An arginine on a helix of bacteriohemerythrin from Telmatospirillum sp. is the landmark of this site, held between the heavy and light chains of the starting antibody Fv. The surface around it is mostly helical, with hydrophobic side chains set among charged ones. All structures and binding effects described here are computed predictions, not experimental measurements.

The target sequence is: MVTRPLMSWSPDMTVGVAMLDEEHQTLIRLINVLDAIADNGNRVSIETALSELATFAVKHFHDEESFMTRIRYSRLAEHQEQHDEFTTKVQSFLRRLAVEDHSRLVREILQYLEVWWTDHILESDKSFAIEANIA

The starting design is: VH: QVQLQESGPGLVKPSQTLSLTCTVSGYSIASFATWNWIRQHPGKGLEWIGYIFSGVFTGYNPSLKSRVTISRDTSKNQFSLKLSSVTAADTAVYYCARSYRGESYWGQGTLVTVSS VL: DVVMTQSPLSLPVTLGQPASISCRSSQSLLDSDGKTYLEWFQQRPGQSPRLLIYGVSNRASGVPDRFSGSGSGTDFTLKISRVEAEDVGVYYCYQIGVDTDTFGQGTKLEIK

Co-folded model of the target and the binder:
């Protein structure tokens, strides 16, 4: 049975910087990989998927903040606070998962990821693209 | 099997940076686990300093955050603590520890004295 | 930040008698996932700390069944059903938080 992916890329998510757009699509794919194994994946597979996602997100934030620094984005500090909020939340999820196995936590992580990335891309990331006059 | 060992100078002068290394054997520091630094002042209780998780994320005790850095060297299977601008109040036994599910492995601890 | 408060701070106990140590947190430790990340450590004289209990009530490997943990919300208890001479030491509760972890101040268990 084919199931619908948790997140789908849409043109509305485009920020107009090829590297950042590619990274956003990669993040969506990694979230969908985690979703696909959330109920039936073994612990190591879930831990690996989460570690890959978290590592990539940190890299993405670095790349995004570098871009915003180069364009002298007026709300860089506010945007970095959102990245810090995400990083803190994901650290907490990962540490809790490392204490005990449970599919309930994995589902909670997925719900957080879907909402956070959708909102962040469509609102905060589009904002710096608009200021840079590219999206 | 899993062994953690703290190493570094036992004596540090005030205002300098305390630098400690935890060498890990029998397990990879890149694994999905919490790698902690904890200290214990003479005659006192345990104080959590901070962690590095799977070599990616760090978290620090708010009272120490402005002075603390925890980092890793995966090629040497080590993680390290740097505590800047030390005073006599930083004199303590320093422990490194690994936490993962019901497992907690601690080093034997190393005394660091800060003396002018 | 979460503050962990232990009582009593000093606990003299007669060999063979039960002991109970209380730990109270400044805010609920019940996570949104329905779990509580509360641990108990033992530090014998001259030794490194040793994990006794994780997840409120789970004994770590090799911990005798005379040790048990219980509690929820803000109130947690470590019990020793029959104190033995080897139980002398300091006991700490510990919470794994969102950002930061916190130890209680310790309870010194002594044989009187």
């Amino acid at each position: 049975m084919v199931t619908r992916p948790l997140m789908s890329w849409s043109p509305d998510m485009t920020v107009g910087v090829a590297m950042l757009d590619e990274e956003h699509q990669t993040l969506i794919r990694l979230i969908n990989v985690l979703d696909a194994i959330a109920d039936n994946g073994n612990r190591v597979s879930i831990e690996t998927a989460l570690s890959e996602l978290a590592t990539f997100a940190v890299k993405h934030f670095h790349d995004e903040e570098s871009f915003m620094t180069r364009i002298r984005y007026s709300r860089l500090a506010e945007h970095q606070e959102q990245h810090d909020e995400f990083t803190t939340k994901v650290q907490s999820f990962l540490r809790r998962l490392a204490v005990e196995d449970h599919s309930r936590l994995v589902r909670e992580i997925l719900q957080y990821l879907e909402v956070w990335w959708t909102d962040h891309i469509l609102e905060s990331d589009k904002s710096f693209a608009i200021e840079a006059n590219i999206a | 099997q899993v062994q953690l060992q703290e190493s570094g100078p036992g004596l540090v002068k005030p205002s300098q940076t305390l630098s400690l290394t935890c060498t890990v054997s029998g397990y990879s520091i890149a694994s999905f686990a919490t790698w902690n630094w904890i200290r214990q002042h003479p005659g006192k209780g345990l104080e959590w300093i901070g962690y590095i998780f799977s070599g990616v994320f760090t978290g620090y005790n708010p009272s120490l955050k402005s002075r603390v850095t925890i980092s890793r060297d995966t090629s040497k299977n080590q993680f390290s603590l740097k505590l800047s601008s030390v005073t006599a109040a930083d004199t303590a036994v320093y422990y490194c520890a690994r936490s993962y599910r019901g497992e907690s492995y601690w080093g034997q601890g190393t005394l660091v004295t800060v003396s002018s | 930040d979460v503050v962990m408060t232990q009582s009593p701070l000093s606990l003299p106990v007669t060999l063979g008698q039960p002991a109970s140590i209380s730990c109270r947190s400044s805010q609920s430790l019940l996570d949104s996932d329905g779990k509580t990340y509360l641990e108990w450590f033992q530090q014998r004289p001259g030794q490194s700390p040793r994990l006794l209990i994780y997840g409120v009530s789970n004994r770590a490997s090799g911990v005798p069944d005379r040790f048990s943990g219980s509690g929820s919300g803000t109130d947690f208890t470590l019990k020793i059903s029959r104190v033995e001479a080897e139980d002398v030491g300091v006991y700490y509760c510990y919470q794994i938080g969102v950002d930061t972890d916190t130890f209680g101040q310790g309870t010194k268990l002594e044989i009187k």

Numbering runs sequentially along each chain, without an antibody numbering scheme. The landmark, target R95, forms a salt bridge with light-chain D101 and a hydrogen bond with heavy-chain T34. Heavy-chain F32, F53 and F57 gather around target L94, while heavy-chain Y100 and R101 face target R43, E47 and A98. Each candidate is made from the working design, the best so far, and is compared with it.

With heavy-chain S54->V in CDR-H2, the binder is predicted to outperform the working design, which at this point is the starting Fv. The serine has no lasting contact with the target, whereas the valine rests against target S51. Nearby, heavy-chain F57 loses touch with target V58 and L94. The branched, nonpolar side chain probably fills space that serine leaves empty, and the swap is carried forward.

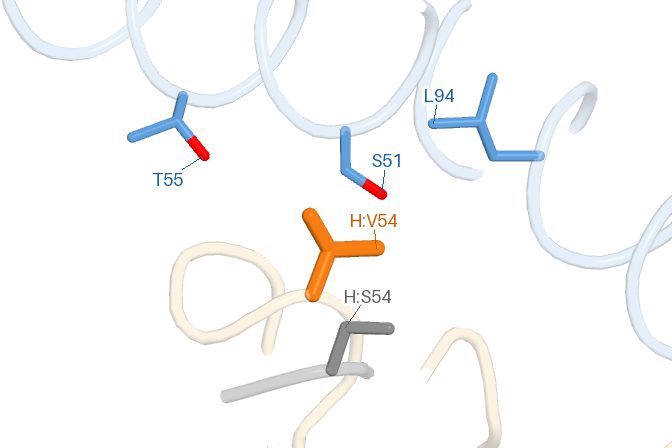
Heavy-chain S54->V is shown with target S51, T55 and L94, the old side chain in gray, the new one in orange and the target residues in blue. Only one of the repeated predictions is pictured each time, with dashes for its possible hydrogen bonds; a bond that most other predictions lack is treated as absent in the text.

Adding light-chain D101->E in CDR-L3 should make binding weaker. Both acids form the salt bridge with target R95, so the differences lie elsewhere. Heavy-chain T58 loses its backbone hydrogen bond to target Q91, heavy-chain F53 leaves target A98, and light-chain D33 comes near the like charge of target E100. The extra methylene may preserve the ion pair at the cost of shifting the surrounding fit. The aspartate stays.

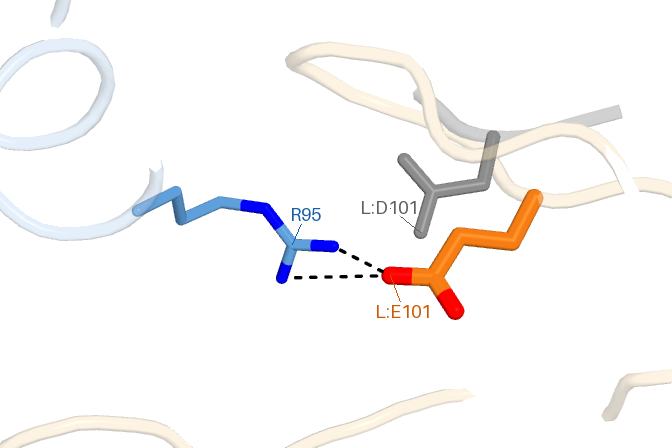
Light-chain D101->E is shown with target R95.

As I read the prediction, heavy-chain Y100->H in CDR-H3 together with light-chain V98->T in CDR-L3 is a large loss for binding. Histidine keeps the tyrosine's hydrogen bond to target E47 but not its close fit against target E47 and A98. In the light chain, the valine brushes target T88 and S92, and the threonine only brushes target R95. The smaller ring is a plausible cause, but the two swaps cannot be judged separately. Neither is kept.

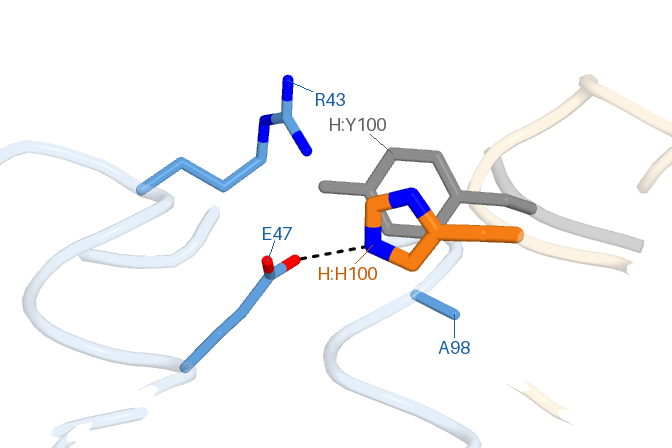
Heavy-chain Y100->H is shown with target R43, E47 and A98.

Carrying heavy-chain F57->I in CDR-H2, the binder is expected to bind far worse than the working design. The phenylalanine lies across target A54, T87, V90 and Q91, bridging two helical stretches. With isoleucine, the complex cannot be placed reliably, so there are no new contacts to compare. Hydrophobicity alone seems insufficient here, perhaps because a branched chain cannot cover what a flat ring does. The phenylalanine remains.

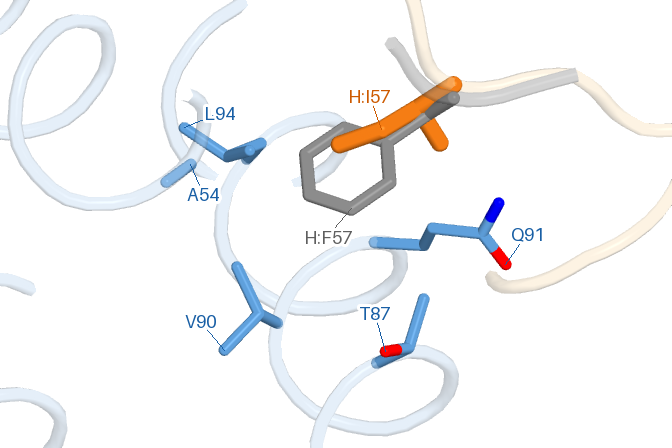
Heavy-chain F57->I is shown with target A54, T87, V90, Q91 and L94.

The complex formed with heavy-chain V54->A is likely much looser than that of the working design. Valine supplies the contact with target S51, and the alanine version yields no trustworthy binding geometry. Since serine also fares worse than valine, I infer that this position needs more bulk than either small residue offers. The valine is retained.

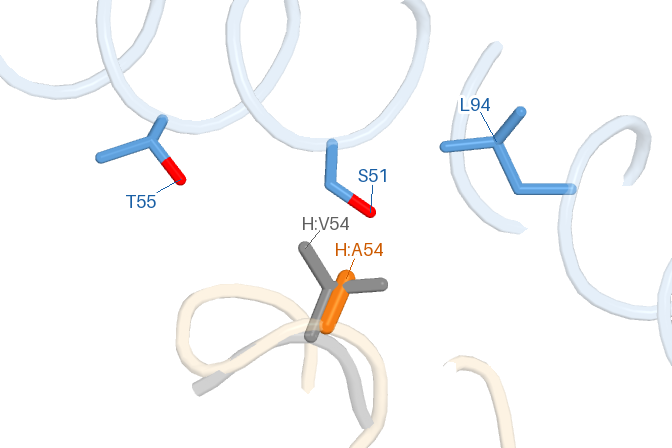
Heavy-chain V54->A is shown with target S51, T55 and L94.

Assessed with heavy-chain Y100->P, the binder is predicted to underperform the working design by a wide margin. The tyrosine hydrogen-bonds to target E47 and lies against both that residue and target A98, while proline makes no persistent contact. The backbone hydrogen bond from heavy-chain T58 to target Q91 also disappears. Proline has neither the reach nor a donor for the glutamate, and it may also distort CDR-H3. The swap is dropped.

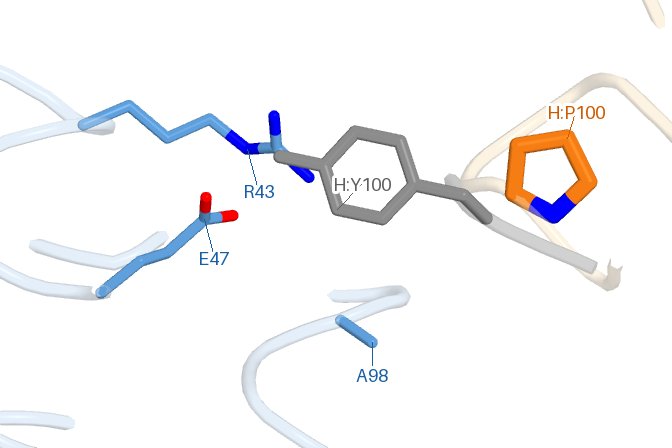
Heavy-chain Y100->P is shown with target R43, E47 and A98.

Introducing heavy-chain R101->W in CDR-H3 should make binding much weaker. The arginine forms salt bridges with target E47 and D101, hydrogen-bonds to the backbone of target L97, and pairs its own backbone with that of target A98. It also sits close to the like charge of target R43. The tryptophan complex is too uncertain to show what replaces any of this, though the rigid indole may simply be too large. The working design is unchanged.

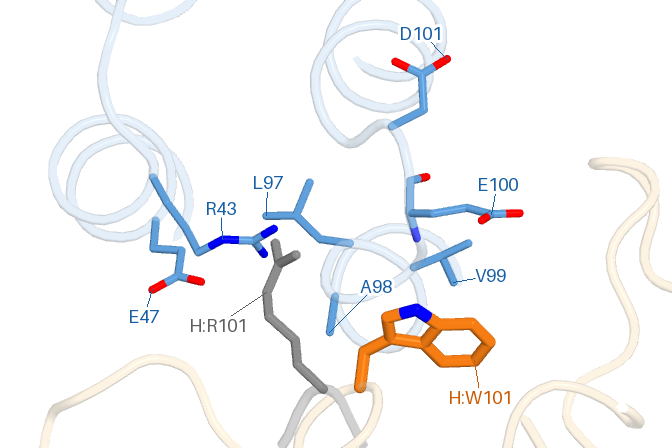
Heavy-chain R101->W is shown with target R43, E47, L97, A98, V99, E100 and D101.

By my reading, heavy-chain R101->L is a predicted gain for binding. Leucine gives up the arginine's salt bridges and its bond to target L97, but keeps the backbone hydrogen bond with target A98 and nestles against target R43, A98 and E100. Relief of the repulsion from target R43 may outweigh the lost ion pairs. Tryptophan removes the charge too, so a moderate size appears to matter as well. The leucine joins the working design.

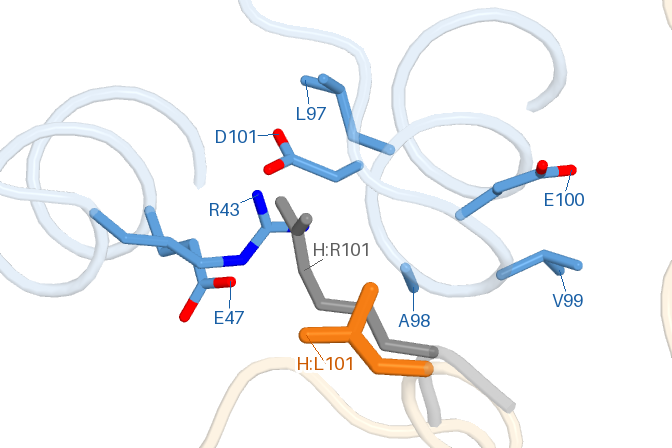
Heavy-chain R101->L is shown with target R43, E47, L97, A98, V99, E100 and D101.

Carrying heavy-chain T34->V in CDR-H1 and heavy-chain F53->I in CDR-H2, the binder is expected to bind better than the working design. The threonine by now only grazes target R95, and the valine grazes target R95 and A98. The phenylalanine covers target L94, R95 and A98, whereas the isoleucine meets only target L94. Meanwhile, heavy-chain V54 gains target L94, and heavy-chain F57 recovers target V58 and L94. Losing a bulky ring may let CDR-H2 settle closer, but neither swap is tested alone, so the credit belongs to the pair. Both are carried forward.

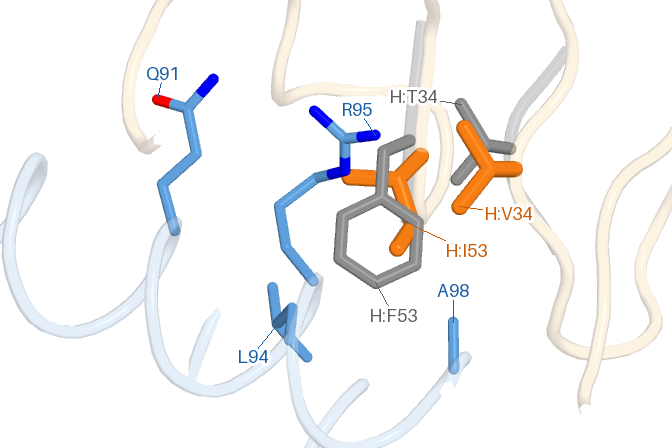
Heavy-chain F53->I and T34->V are shown with target Q91, L94, R95 and A98.

The complex bearing light-chain I96->L in CDR-L3 is likely about as tight as that of the working design. Both isomers only skim target R95 and V99, and the one change elsewhere is closer contact between heavy-chain V34 and target R95. Such a marginal position probably has little preference between similar hydrophobic shapes. The isoleucine stays.

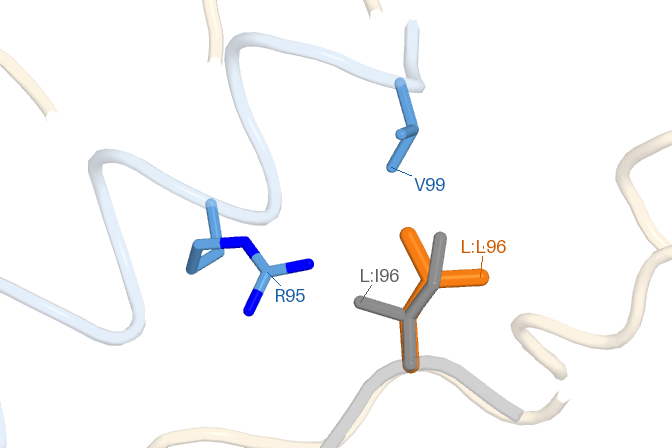
Light-chain I96->L is shown with target R95 and V99.

Assessed with heavy-chain F57->N, the binder is predicted to fall far short of the working design. The ring now spans target A54, V58, T87, V90, Q91 and L94, and asparagine retains only target L94. New contacts elsewhere, including heavy-chain V56 against target V58, do not make up the difference. Taken with the isoleucine result, this suggests that the largely nonpolar patch needs a broad aromatic face. The swap is discarded.

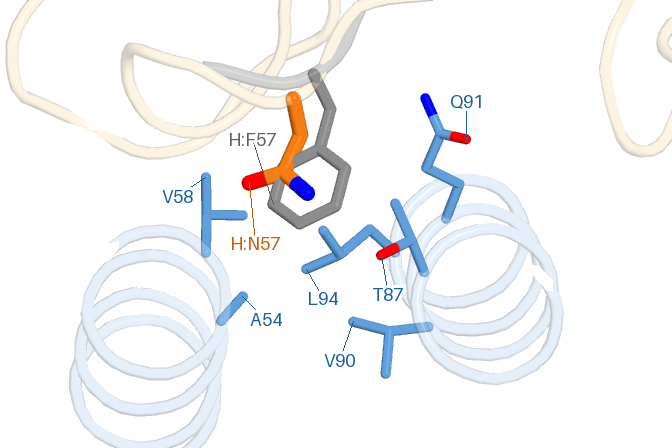
Heavy-chain F57->N is shown with target A54, V58, T87, V90, Q91 and L94.

Adding heavy-chain F32->I in CDR-H1 should weaken binding greatly. Phenylalanine touches target E47, L94, L97 and A98, while isoleucine keeps target E47 and A98 but misses both leucines. Heavy-chain Y100 picks up a hydrogen bond to target R43, without rescuing the candidate. The ring's reach into the hydrophobic part of the site is probably what counts, and the phenylalanine is kept.

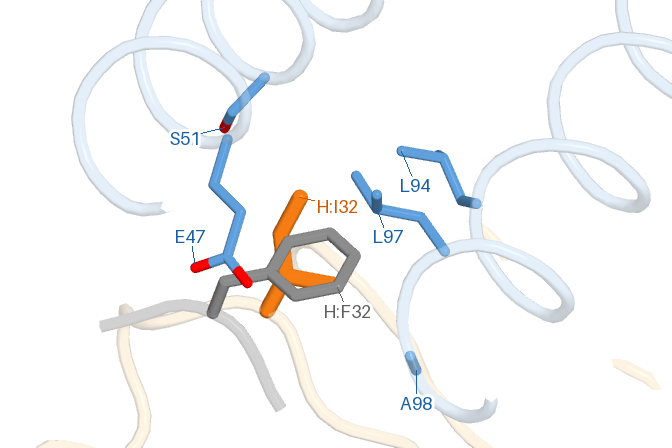
Heavy-chain F32->I is shown with target E47, S51, L94, L97 and A98.

The way I see the modelled result, heavy-chain L101->P is a loss for binding. Proline still touches target A98 and V99, but loses the leucine's contacts with target R43 and E100, along with the backbone hydrogen bond to target A98. Light-chain Y37 also loses its hydrogen bond to target E100. Proline's shorter reach and lack of a backbone NH could both contribute. The leucine remains.

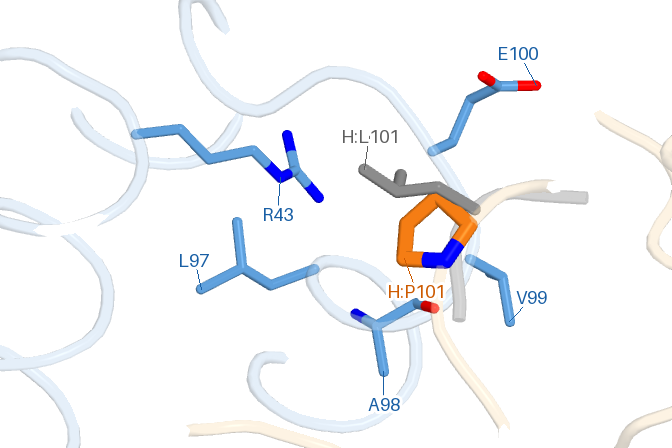
Heavy-chain L101->P is shown with target R43, L97, A98, V99 and E100.

Carrying heavy-chain Y100->K and light-chain D33->I in CDR-L1, the binder is expected to bind much like the working design. Lysine lies along target E47 as tyrosine does, with a salt bridge in place of the hydrogen bond. The light-chain isoleucine sheds both the aspartate's salt bridge to target R96 and its repulsion from target E100, only grazing these residues and target E108. Light-chain K35 also loses its salt bridge to target E100. The swaps may each be neutral or may offset one another, and neither is adopted.

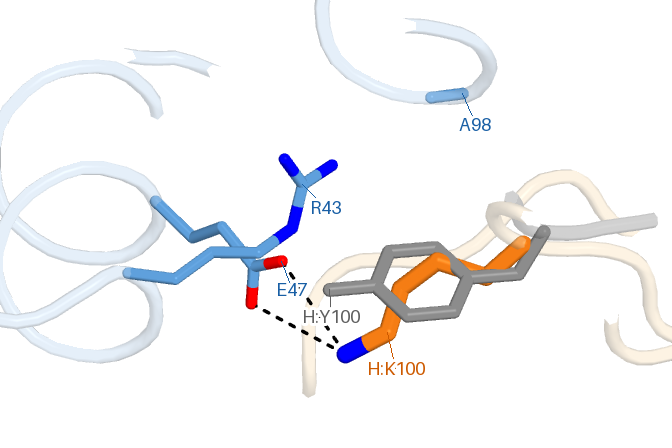
Heavy-chain Y100->K is shown with target R43, E47 and A98.

The best design overall carries heavy-chain T34->V, F53->I, S54->V and R101->L, with the light chain unchanged. It is predicted to bind far better than the start, and its interface is modelled with confidence.

The final design is: VH: QVQLQESGPGLVKPSQTLSLTCTVSGYSIASFAVWNWIRQHPGKGLEWIGYIIVGVFTGYNPSLKSRVTISRDTSKNQFSLKLSSVTAADTAVYYCARSYLGESYWGQGTLVTVSS VL: DVVMTQSPLSLPVTLGQPASISCRSSQSLLDSDGKTYLEWFQQRPGQSPRLLIYGVSNRASGVPDRFSGSGSGTDFTLKISRVEAEDVGVYYCYQIGVDTDTFGQGTKLEIK

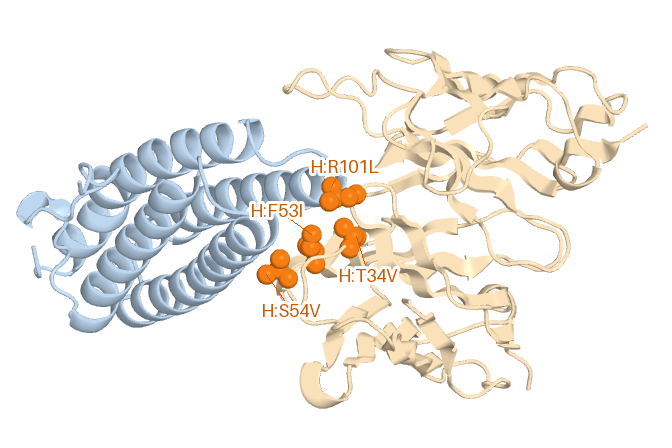
The whole final complex is shown with the target in pale blue, the binder in pale orange and the side chains that differ from the start as orange spheres.

For this target, the predictions favor hydrophobic coverage around its L94, with phenylalanine at heavy-chain positions 32 and 57 and valine at heavy-chain 54, facing target S51. Heavy-chain V34 and I53 are favored as a pair. Heavy-chain 101 suits a medium-sized, uncharged side chain such as leucine, with the backbone free to bond to target A98. Heavy-chain 100 appears to need a long side chain that both lies against target E47 and bonds to it: tyrosine serves, and lysine may, though it appears only alongside another swap. In the light chain, aspartate at 101 is the preferred partner for target R95, while D33, K35 and Y37 meet the charged edge at target R96 and E100.

The predictions argue against replacing heavy-chain F32 or F57 with smaller side chains, shrinking heavy-chain V54, or lengthening light-chain D101. They also disfavor proline at heavy-chain 100 or 101, and either tryptophan or a return to arginine at heavy-chain 101, beside target R43.